Q: What surface does this antibody Fv cover on its target, a Cyclophilin TM1367-like domain-containing protein from Bacteroidota?

A: It covers two tryptophans on strands and the neighbouring loops, one bearing an arginine. All structures are models, and every gain, loss or tie in binding is computed rather than measured.

Q: The target is: MMINIRFPRYRVEAELYDTPTGHALYDSLPITRNVIRWGDEIYFEVPVTSILEPGAKAEVQAGDLAYWPNMPAFCIFFGPTPVSRGAQPVAASPVNVVGRLKVLDLQQLKGIHEGENVTLERVS

The starting design is: VH: EVQLQESGPSLVKPSQTLSLTCSVTGVSITSEELNWIRKFPGNKFEYMGYISESGYIDYNPSLKSRISFTRDTSKNQFYLKLNSVTTEDTATYYCAIGPELIWGAGTTVTVSS VL: DVVMTQSPVSLPVSLGDQASISCRSSQSLLHPLLGLFLHWFLQKPGQSPKLLIYKGSNRASGVPDRFSGSGSGTDFTFKISRVEAEDLGVYFCFQDFTRPITFGGGTKLEIK

This is the structural model for those sequences.
Amino acid sequence: MMINIRFPRYRVEAELYDTPTGHALYDSLPITRNVIRWGDEIYFEVPVTSILEPGAKAEVQAGDLAYWPNMPAFCIFFGPTPVSRGAQPVAASPVNVVGRLKVLDLQQLKGIHEGENVTLERVS
Amino acid sequence: EVQLQESGPSLVKPSQTLSLTCSVTGVSITSEELNWIRKFPGNKFEYMGYISESGYIDYNPSLKSRISFTRDTSKNQFYLKLNSVTTEDTATYYCAIGPELIWGAGTTVTVSS
Amino acid sequence: DVVMTQSPVSLPVSLGDQASISCRSSQSLLHPLLGLFLHWFLQKPGQSPKLLIYKGSNRASGVPDRFSGSGSGTDFTFKISRVEAEDLGVYFCFQDFTRPITFGGGTKLEIK
């Protein structure tokens, strides 16, 4: 399932995986929120209630999109977070990995500031 | 007891490379995030970057073109090299462990001709 | 980079006074699960920096209970309930919510 992630000065396409949480997210689009930055992670609250799925994990990969049930949040990981031990992104607690970015542009993603607007929307 | 001690030259000429050593006791450096931080005259601190437990390195972008970190795990030592120094690099240099920072004693480096 | 603004620059006190130091960040330092990513340290003349408060309000090992920290996501306060001679020096806040780590400009605690 293809989506756009749109910021004021940057847009990137992403794929949501064929998982229960991925479908729930896709069915709830569009979503517009303000970004929270936590190291090299962007996240924000979503109107989606889901549970941790088999394979939920805290250690993820740069370019991964995830659902964090605690807020609940949609998360975009693009590098180390404050709890990472190396280059690998680490969430504060286990997440459902629900997709990935089509392109990982670190310079663009690192330039997105706390509080900037973000819209998740379906492609088409 | 965890202790960090910085060592190296106290005087470096402009355009030379500054090399510093951080010697760590009381903990293995393979278990810790290791940081370099400097303090300029006037109480201004600048974070220079870190090396993670796994060896991942991230430099402050302001220094990225001139700086390198290495470590020797058999000696429990962490190293800083800063190329092409100027008088603006005159500072007290600290190594520190962890995200909340446990600091070394610091070593003062003057860049002067 | 996250800008850390610290006030006052200098804080003259008499021994036994309460001291209060303010720190403000250009963005929230509050993680909804992990808490505040704001810390305080002291540097006494000729000594290495010493961590006093971590994660907004937790005292580091060996730090007396007259030292305290509090705050919200962007506004933080460090307090000494009763200043002693050993407390004199320069106090700094810093954040590690995102890299690079950034520091306040310092507050010099000194005798009136």

Numbering is sequential along each chain, and residues not marked heavy or light are the target's. What does heavy Ser52Tyr + light Leu34Tyr + light Asp96Glu do?

A: Heavy Ser52 grazes Arg85 and Gly86, light Leu34 packs against Trp38 and Ala92, and light Asp96 brushes Pro82. The modelled interface deteriorates sharply, with no reliable pose. The tyrosines may be too bulky.

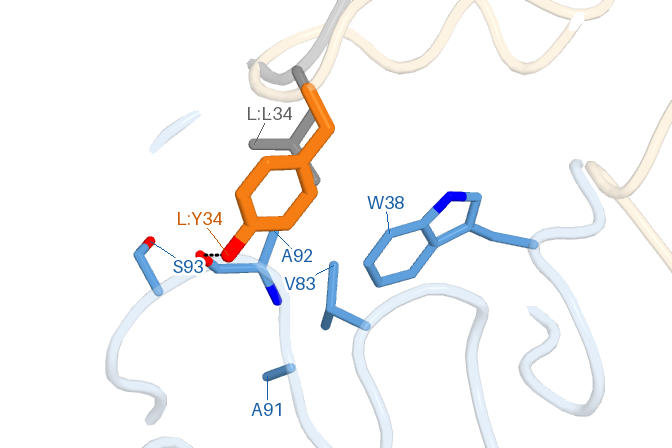
Light Leu34Tyr near Trp38 and Ala92, with old side chains gray, new ones orange and target residues blue. Each close-up shows one of several predicted models, with close polar atoms joined by dashes; the text counts only contacts that most of the models share.

Q: And heavy Ser52Glu + heavy Tyr56Val + light Phe37Ile?

A: Heavy Ser52 skirts Arg85, heavy Tyr56 lies on Pro80, Gly86 and Ala87, and light Phe37 meets Trp38 and Pro82. This scores far below the start and finds no settled position, perhaps because two broad rings go at once.

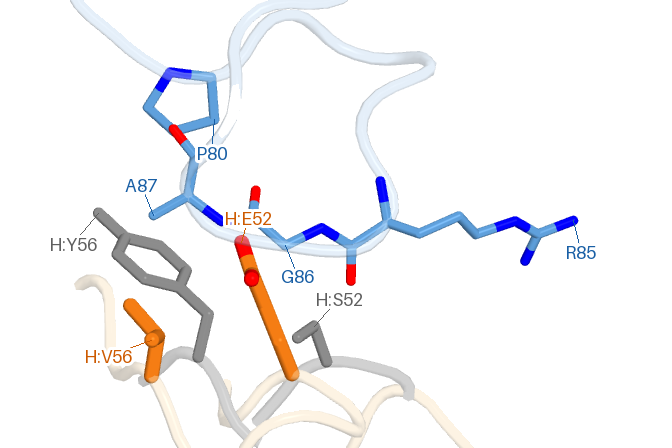
Heavy Ser52Glu + heavy Tyr56Val beside Pro80, Arg85, Gly86 and Ala87.

Q: What about heavy Glu53Val alone?

A: The glutamate forms a salt bridge with Arg85. The mutation is expected to hurt badly, leaving the placement uncertain. Valine cannot pair with a charge, and this design may depend on that pairing.

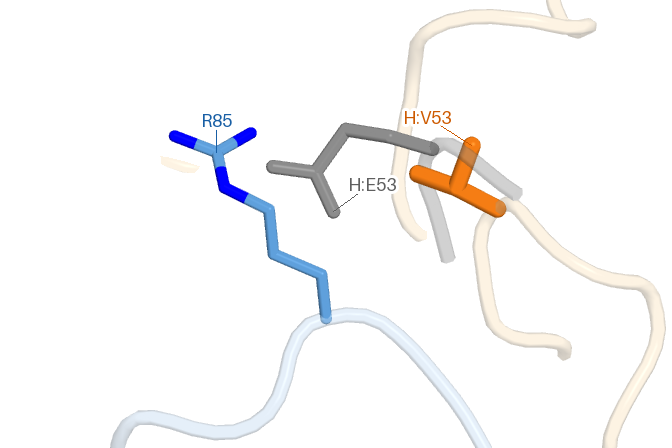
Heavy Glu53Val beside Arg85.

Q: How does heavy Ser52Ile + heavy Ser54Ile + light Leu34Ile + light Asp96Asn fare?

A: Both serines graze Arg85 and Gly86, light Leu34 touches Trp38 and Ala92, and light Asp96 brushes Pro82. It is predicted to bind more weakly. Light Ile34 keeps its partners and heavy Ile52 packs against Pro80, Gly86 and Ala87. Heavy Tyr56 hydrogen-bonds to Asp40, while heavy Asp58 pairs with Lys110 but nears the like-charged Asp40. The Arg85 salt bridge disappears, possibly outweighing the gains.

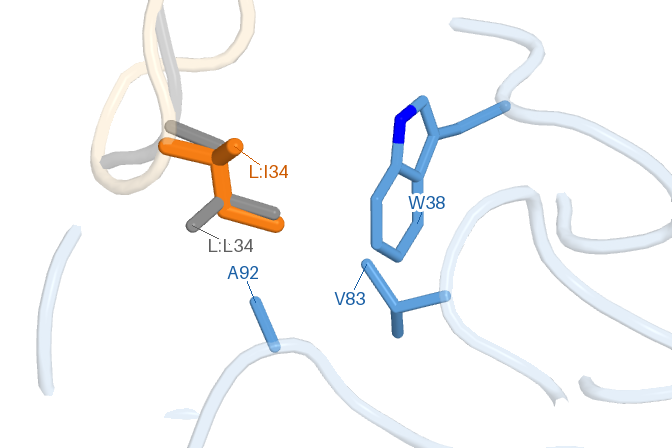
Light Leu34Ile among Trp38, Val83 and Ala92.

Q: What happens with light Pro32Val + light Leu33Trp + light Phe37Leu?

A: Light Pro32 and Leu33 rest on Trp68, the leucine also on Ala92, and light Phe37 on Trp38 and Pro82. The step is predicted to be very harmful, and no dependable pose emerges. These residues remain hydrophobic, so shape probably matters too.

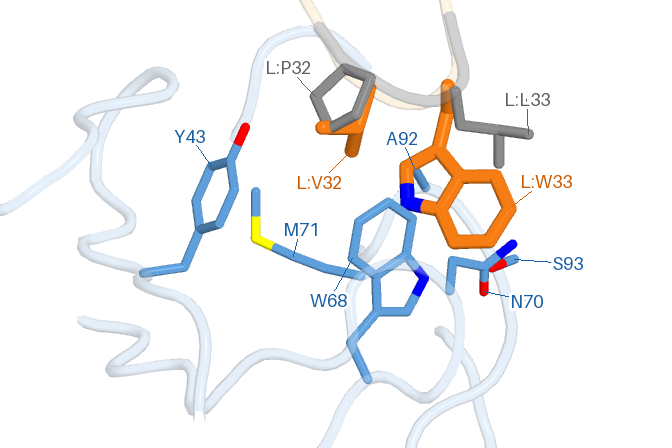
Light Leu33Trp + light Pro32Val near Trp68 and Ala92, overlaid on the earlier pose.

Q: And heavy Glu53Ser + light Leu34Gly + light Thr98Asn?

A: Heavy Glu53 pairs with Arg85, light Leu34 covers Trp38 and Ala92, and light Thr98 skims Arg37 and Gly39. It scores far below the start, without a convincing pose. Losing both charge pairing and leucine packing could explain that.

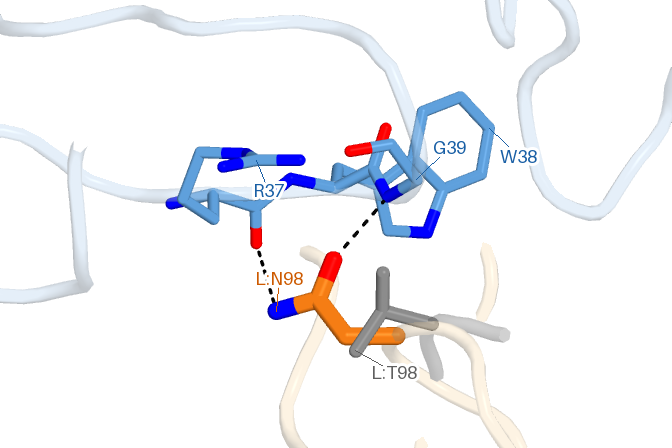
Light Thr98Asn beside Arg37, Trp38 and Gly39.

Q: What of heavy Tyr56Phe + light Phe97Leu + light Thr98Phe + light Arg99Lys?

A: Heavy Tyr56 covers Pro80, Gly86 and Ala87. Light Phe97 packs on Arg37 and Trp38 and hydrogen-bonds to Gly39, backbone to backbone. Light Thr98 makes glancing contact, and light Arg99 nothing steady. The modelled interface deteriorates greatly and has no clear arrangement. Moving the ring along light CDR3 may spoil its fit.

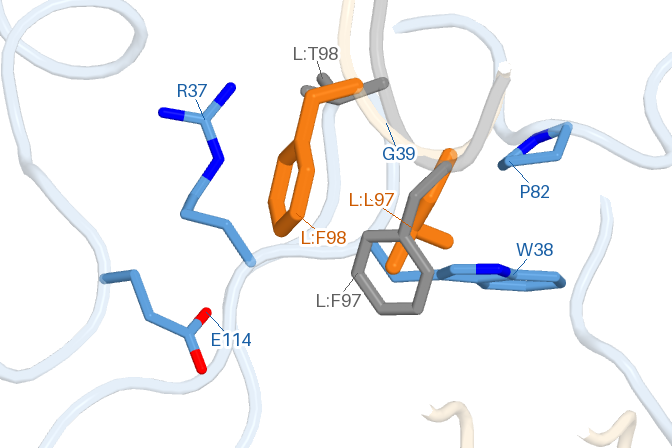
Light Phe97Leu + light Thr98Phe near Arg37, Trp38 and Gly39, overlaid on the earlier pose.

Q: What does heavy Ile29Val + heavy Glu53Val + light Thr98Asn give?

A: Heavy Ile29 has no steady contact, heavy Glu53 holds Arg85, and light Thr98 skims Arg37 and Gly39. The modelled interface improves, making this the best design so far. Light Asn98 packs on Arg37 and hydrogen-bonds to the backbones of Arg37 and Gly39, while light Phe97 gives up both. Heavy Val53 forms a backbone hydrogen bond with Arg85. Since that valine is costly alone, the asparagine's amide plausibly compensates, though its effect is not isolated.

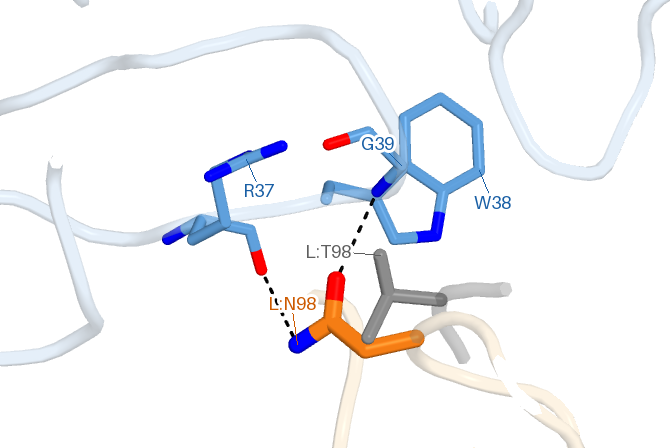
Light Thr98Asn with Arg37, Trp38 and Gly39.

Q: Building on that, what about heavy Ser31Arg + heavy Tyr56Trp + light Leu33Pro?

A: Heavy Ser31 brushes Arg85, heavy Tyr56 covers Pro80, Gly86 and Ala87, and light Leu33 spans Trp68 and Ala92. Much weaker binding is predicted, with no trustworthy pose. Arginine may repel Arg85, and proline may distort light CDR1.

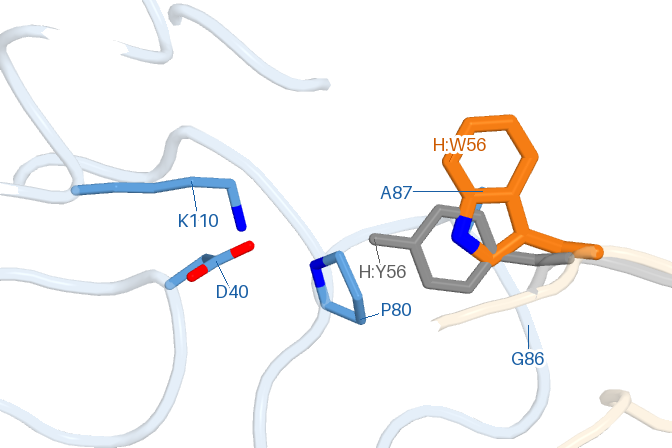
Heavy Tyr56Trp near Pro80, Gly86 and Ala87.

Q: And heavy Tyr56Trp + light Phe37Tyr + light Phe97Val?

A: Heavy Tyr56 sits as before, and both phenylalanines touch Trp38. This is expected to hurt severely, and the placement becomes unreliable. Disturbed packing around Trp38 or the larger heavy-chain ring could be responsible.

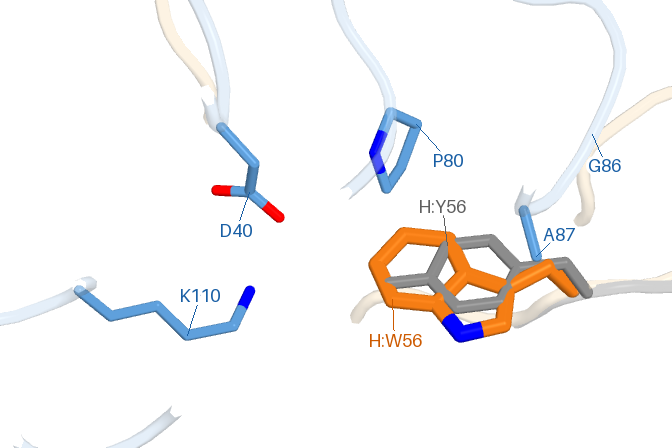
Heavy Tyr56Trp near Pro80, Gly86 and Ala87, overlaid on the earlier pose.

Q: How about light Leu33Phe + light Phe97Leu + light Asn98Thr?

A: Light Leu33 touches Trp68 and Ala92, light Phe97 touches Trp38, and light Asn98 bonds to Arg37 and Gly39. It scores far below the best design so far and settles nowhere clearly. Removing the amide probably exposes the cost of heavy Val53.

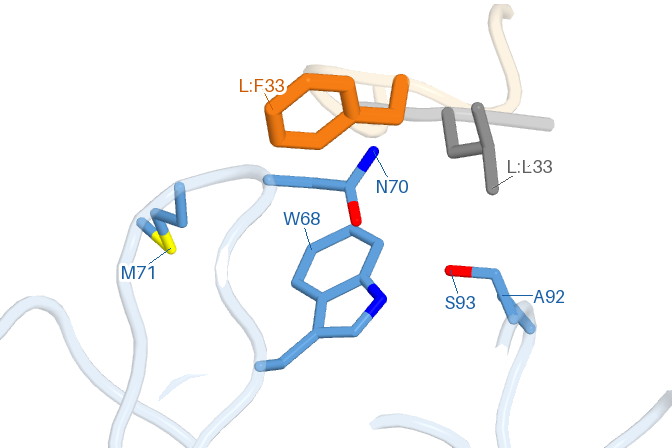
Light Leu33Phe near Trp68 and Ala92, overlaid on the earlier pose.

Q: What comes of heavy Tyr50Leu + heavy Tyr56Asp + light Leu33Phe?

A: Heavy Tyr50 grazes Pro80, heavy Tyr56 covers Pro80, Gly86 and Ala87, and light Leu33 meets Trp68 and Ala92. The step is predicted to be harmful. Light Phe33 keeps those partners and adds Ser93, while heavy Leu50 makes no steady contact. Heavy Asp56 touches only Ala87, hydrogen-bonding to its backbone, which may not repay the lost ring.

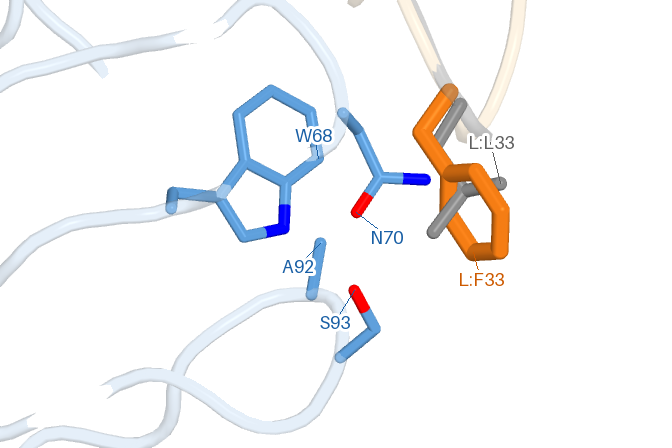
Light Leu33Phe beside Trp68, Ala92 and Ser93.

Q: And heavy Glu33Gln + heavy Ser52Arg + light Phe97Leu + light Asn98Tyr?

A: Heavy Glu33 brushes Ser84, heavy Ser52 grazes Arg85 and Gly86, light Phe97 meets Trp38, and light Asn98 holds Arg37 and Gly39. The modelled interface deteriorates markedly, leaving no firm pose. Losing the amide and adding positive charge near Arg85 are both plausible causes.

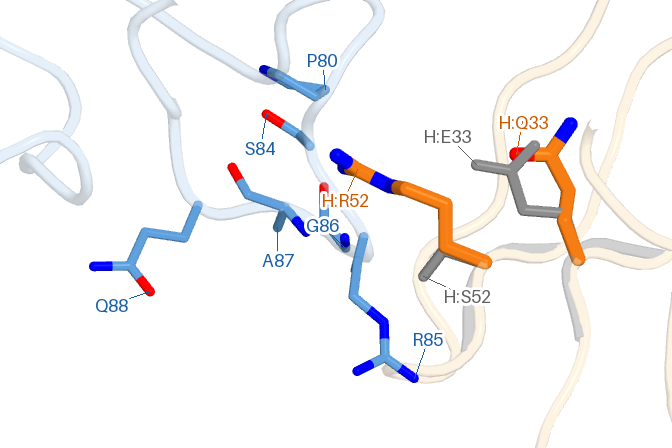
Heavy Ser52Arg + heavy Glu33Gln near Ser84, Arg85 and Gly86, overlaid on the earlier pose.

Q: What about heavy Tyr56Pro + light His31Asn + light Leu34Ile?

A: Heavy Tyr56 lies on Pro80, Gly86 and Ala87, light His31 against both Trp38 and Trp68, and light Leu34 against Trp38 and Ala92. It is predicted to bind far more weakly, in no definite orientation. Each chain loses a ring that probably anchors it.

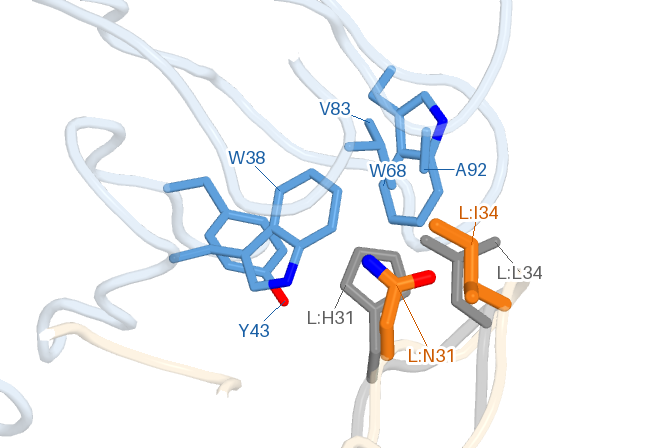
Light His31Asn + light Leu34Ile near Trp38, Trp68 and Ala92.

Q: How does heavy Glu32Asp + heavy Glu33Asp + heavy Asp58Glu + heavy Pro99Lys do?

A: Only heavy Glu33 makes even light contact, with Ser84. The set is expected to help and becomes the best design so far. Heavy Lys99 packs on Val83 and hydrogen-bonds to the backbones of Pro82 and Ser84. Neither new aspartate has a steady contact, and heavy Glu58 approaches the like-charged Asp40. The lysine's reach likely explains the gain, although the mutations come together.

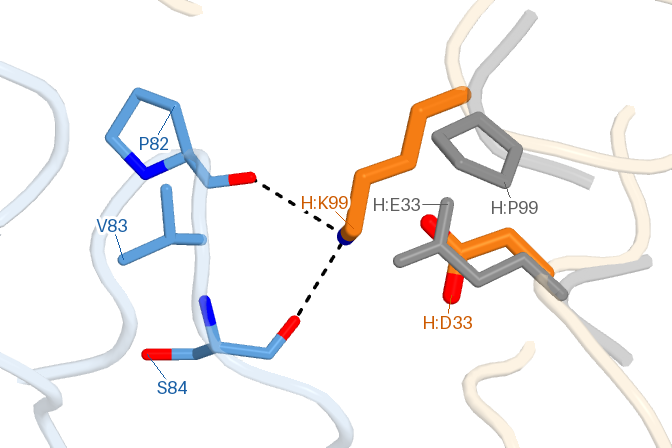
Heavy Pro99Lys + heavy Glu33Asp beside Pro82, Val83 and Ser84.

Q: From there, what of heavy Ser31Trp + light His31Val + light Phe97Tyr?

A: Heavy Ser31 has no steady partner, light His31 touches both tryptophans, and light Phe97 touches Trp38. This scores far below the best design so far, with its pose in doubt. Valine probably cannot replace histidine's flat ring.

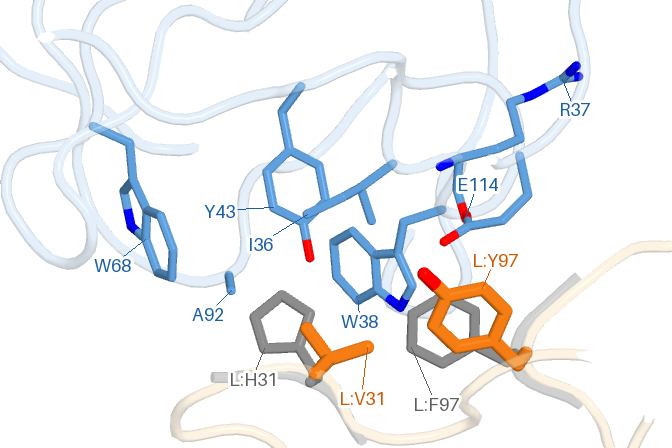
Light Phe97Tyr + light His31Val near Trp38 and Trp68, overlaid on the earlier pose.

Q: And heavy Tyr50Glu alone?

A: The tyrosine only skims Pro80. The mutation is predicted to be helpful and is kept. The glutamate has no steady target contact, so contacts do not explain the gain.

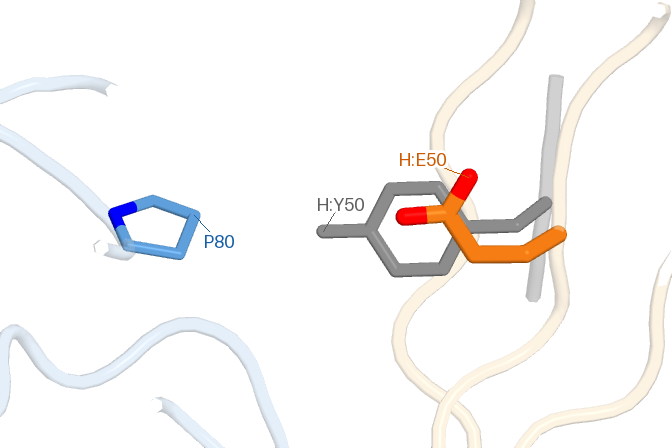
Heavy Tyr50Glu near Pro80.

Q: Which design comes out best overall?

A: This one, which scores far above the start and has a confidently modelled interface. It carries heavy Ile29Val + Glu32Asp + Glu33Asp + Tyr50Glu + Glu53Val + Asp58Glu + Pro99Lys and light Thr98Asn: VH: EVQLQESGPSLVKPSQTLSLTCSVTGVSVTSDDLNWIRKFPGNKFEYMGEISVSGYIEYNPSLKSRISFTRDTSKNQFYLKLNSVTTEDTATYYCAIGKELIWGAGTTVTVSS VL: DVVMTQSPVSLPVSLGDQASISCRSSQSLLHPLLGLFLHWFLQKPGQSPKLLIYKGSNRASGVPDRFSGSGSGTDFTFKISRVEAEDLGVYFCFQDFNRPITFGGGTKLEIK

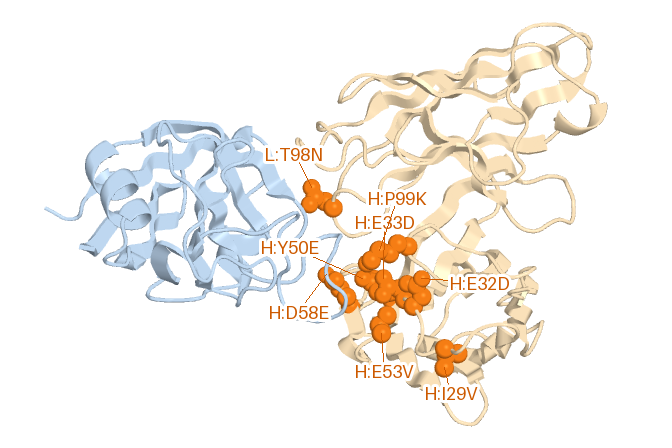
The final complex, with the target pale blue, the binder pale orange and changed side chains as orange spheres.

Q: What does this target want from a binder?

A: The predictions favor rings and aliphatic side chains over Trp38 and Trp68: light His31, Pro32, Leu33, Leu34, Phe37 and Phe97. They also favor heavy Tyr56 lying across Gly86 and Ala87.

Exposed target backbone appears to suit hydrogen-bond donors, with light Asn98 at Arg37 and Gly39 and heavy Lys99 at Pro82 and Ser84. Arg85 is held by hydrogen bonds from heavy Ser31, Ser52 and Ser54 and packing from heavy Val53. Glutamate is preferred to tyrosine at heavy position 50.

The predictions argue against reshaping the tryptophan-facing cluster, replacing heavy Tyr56, enlarging heavy Ser52, or dropping the Arg85 salt bridge without compensation. Most of this evidence comes from combined mutations, so individual preferences remain tentative.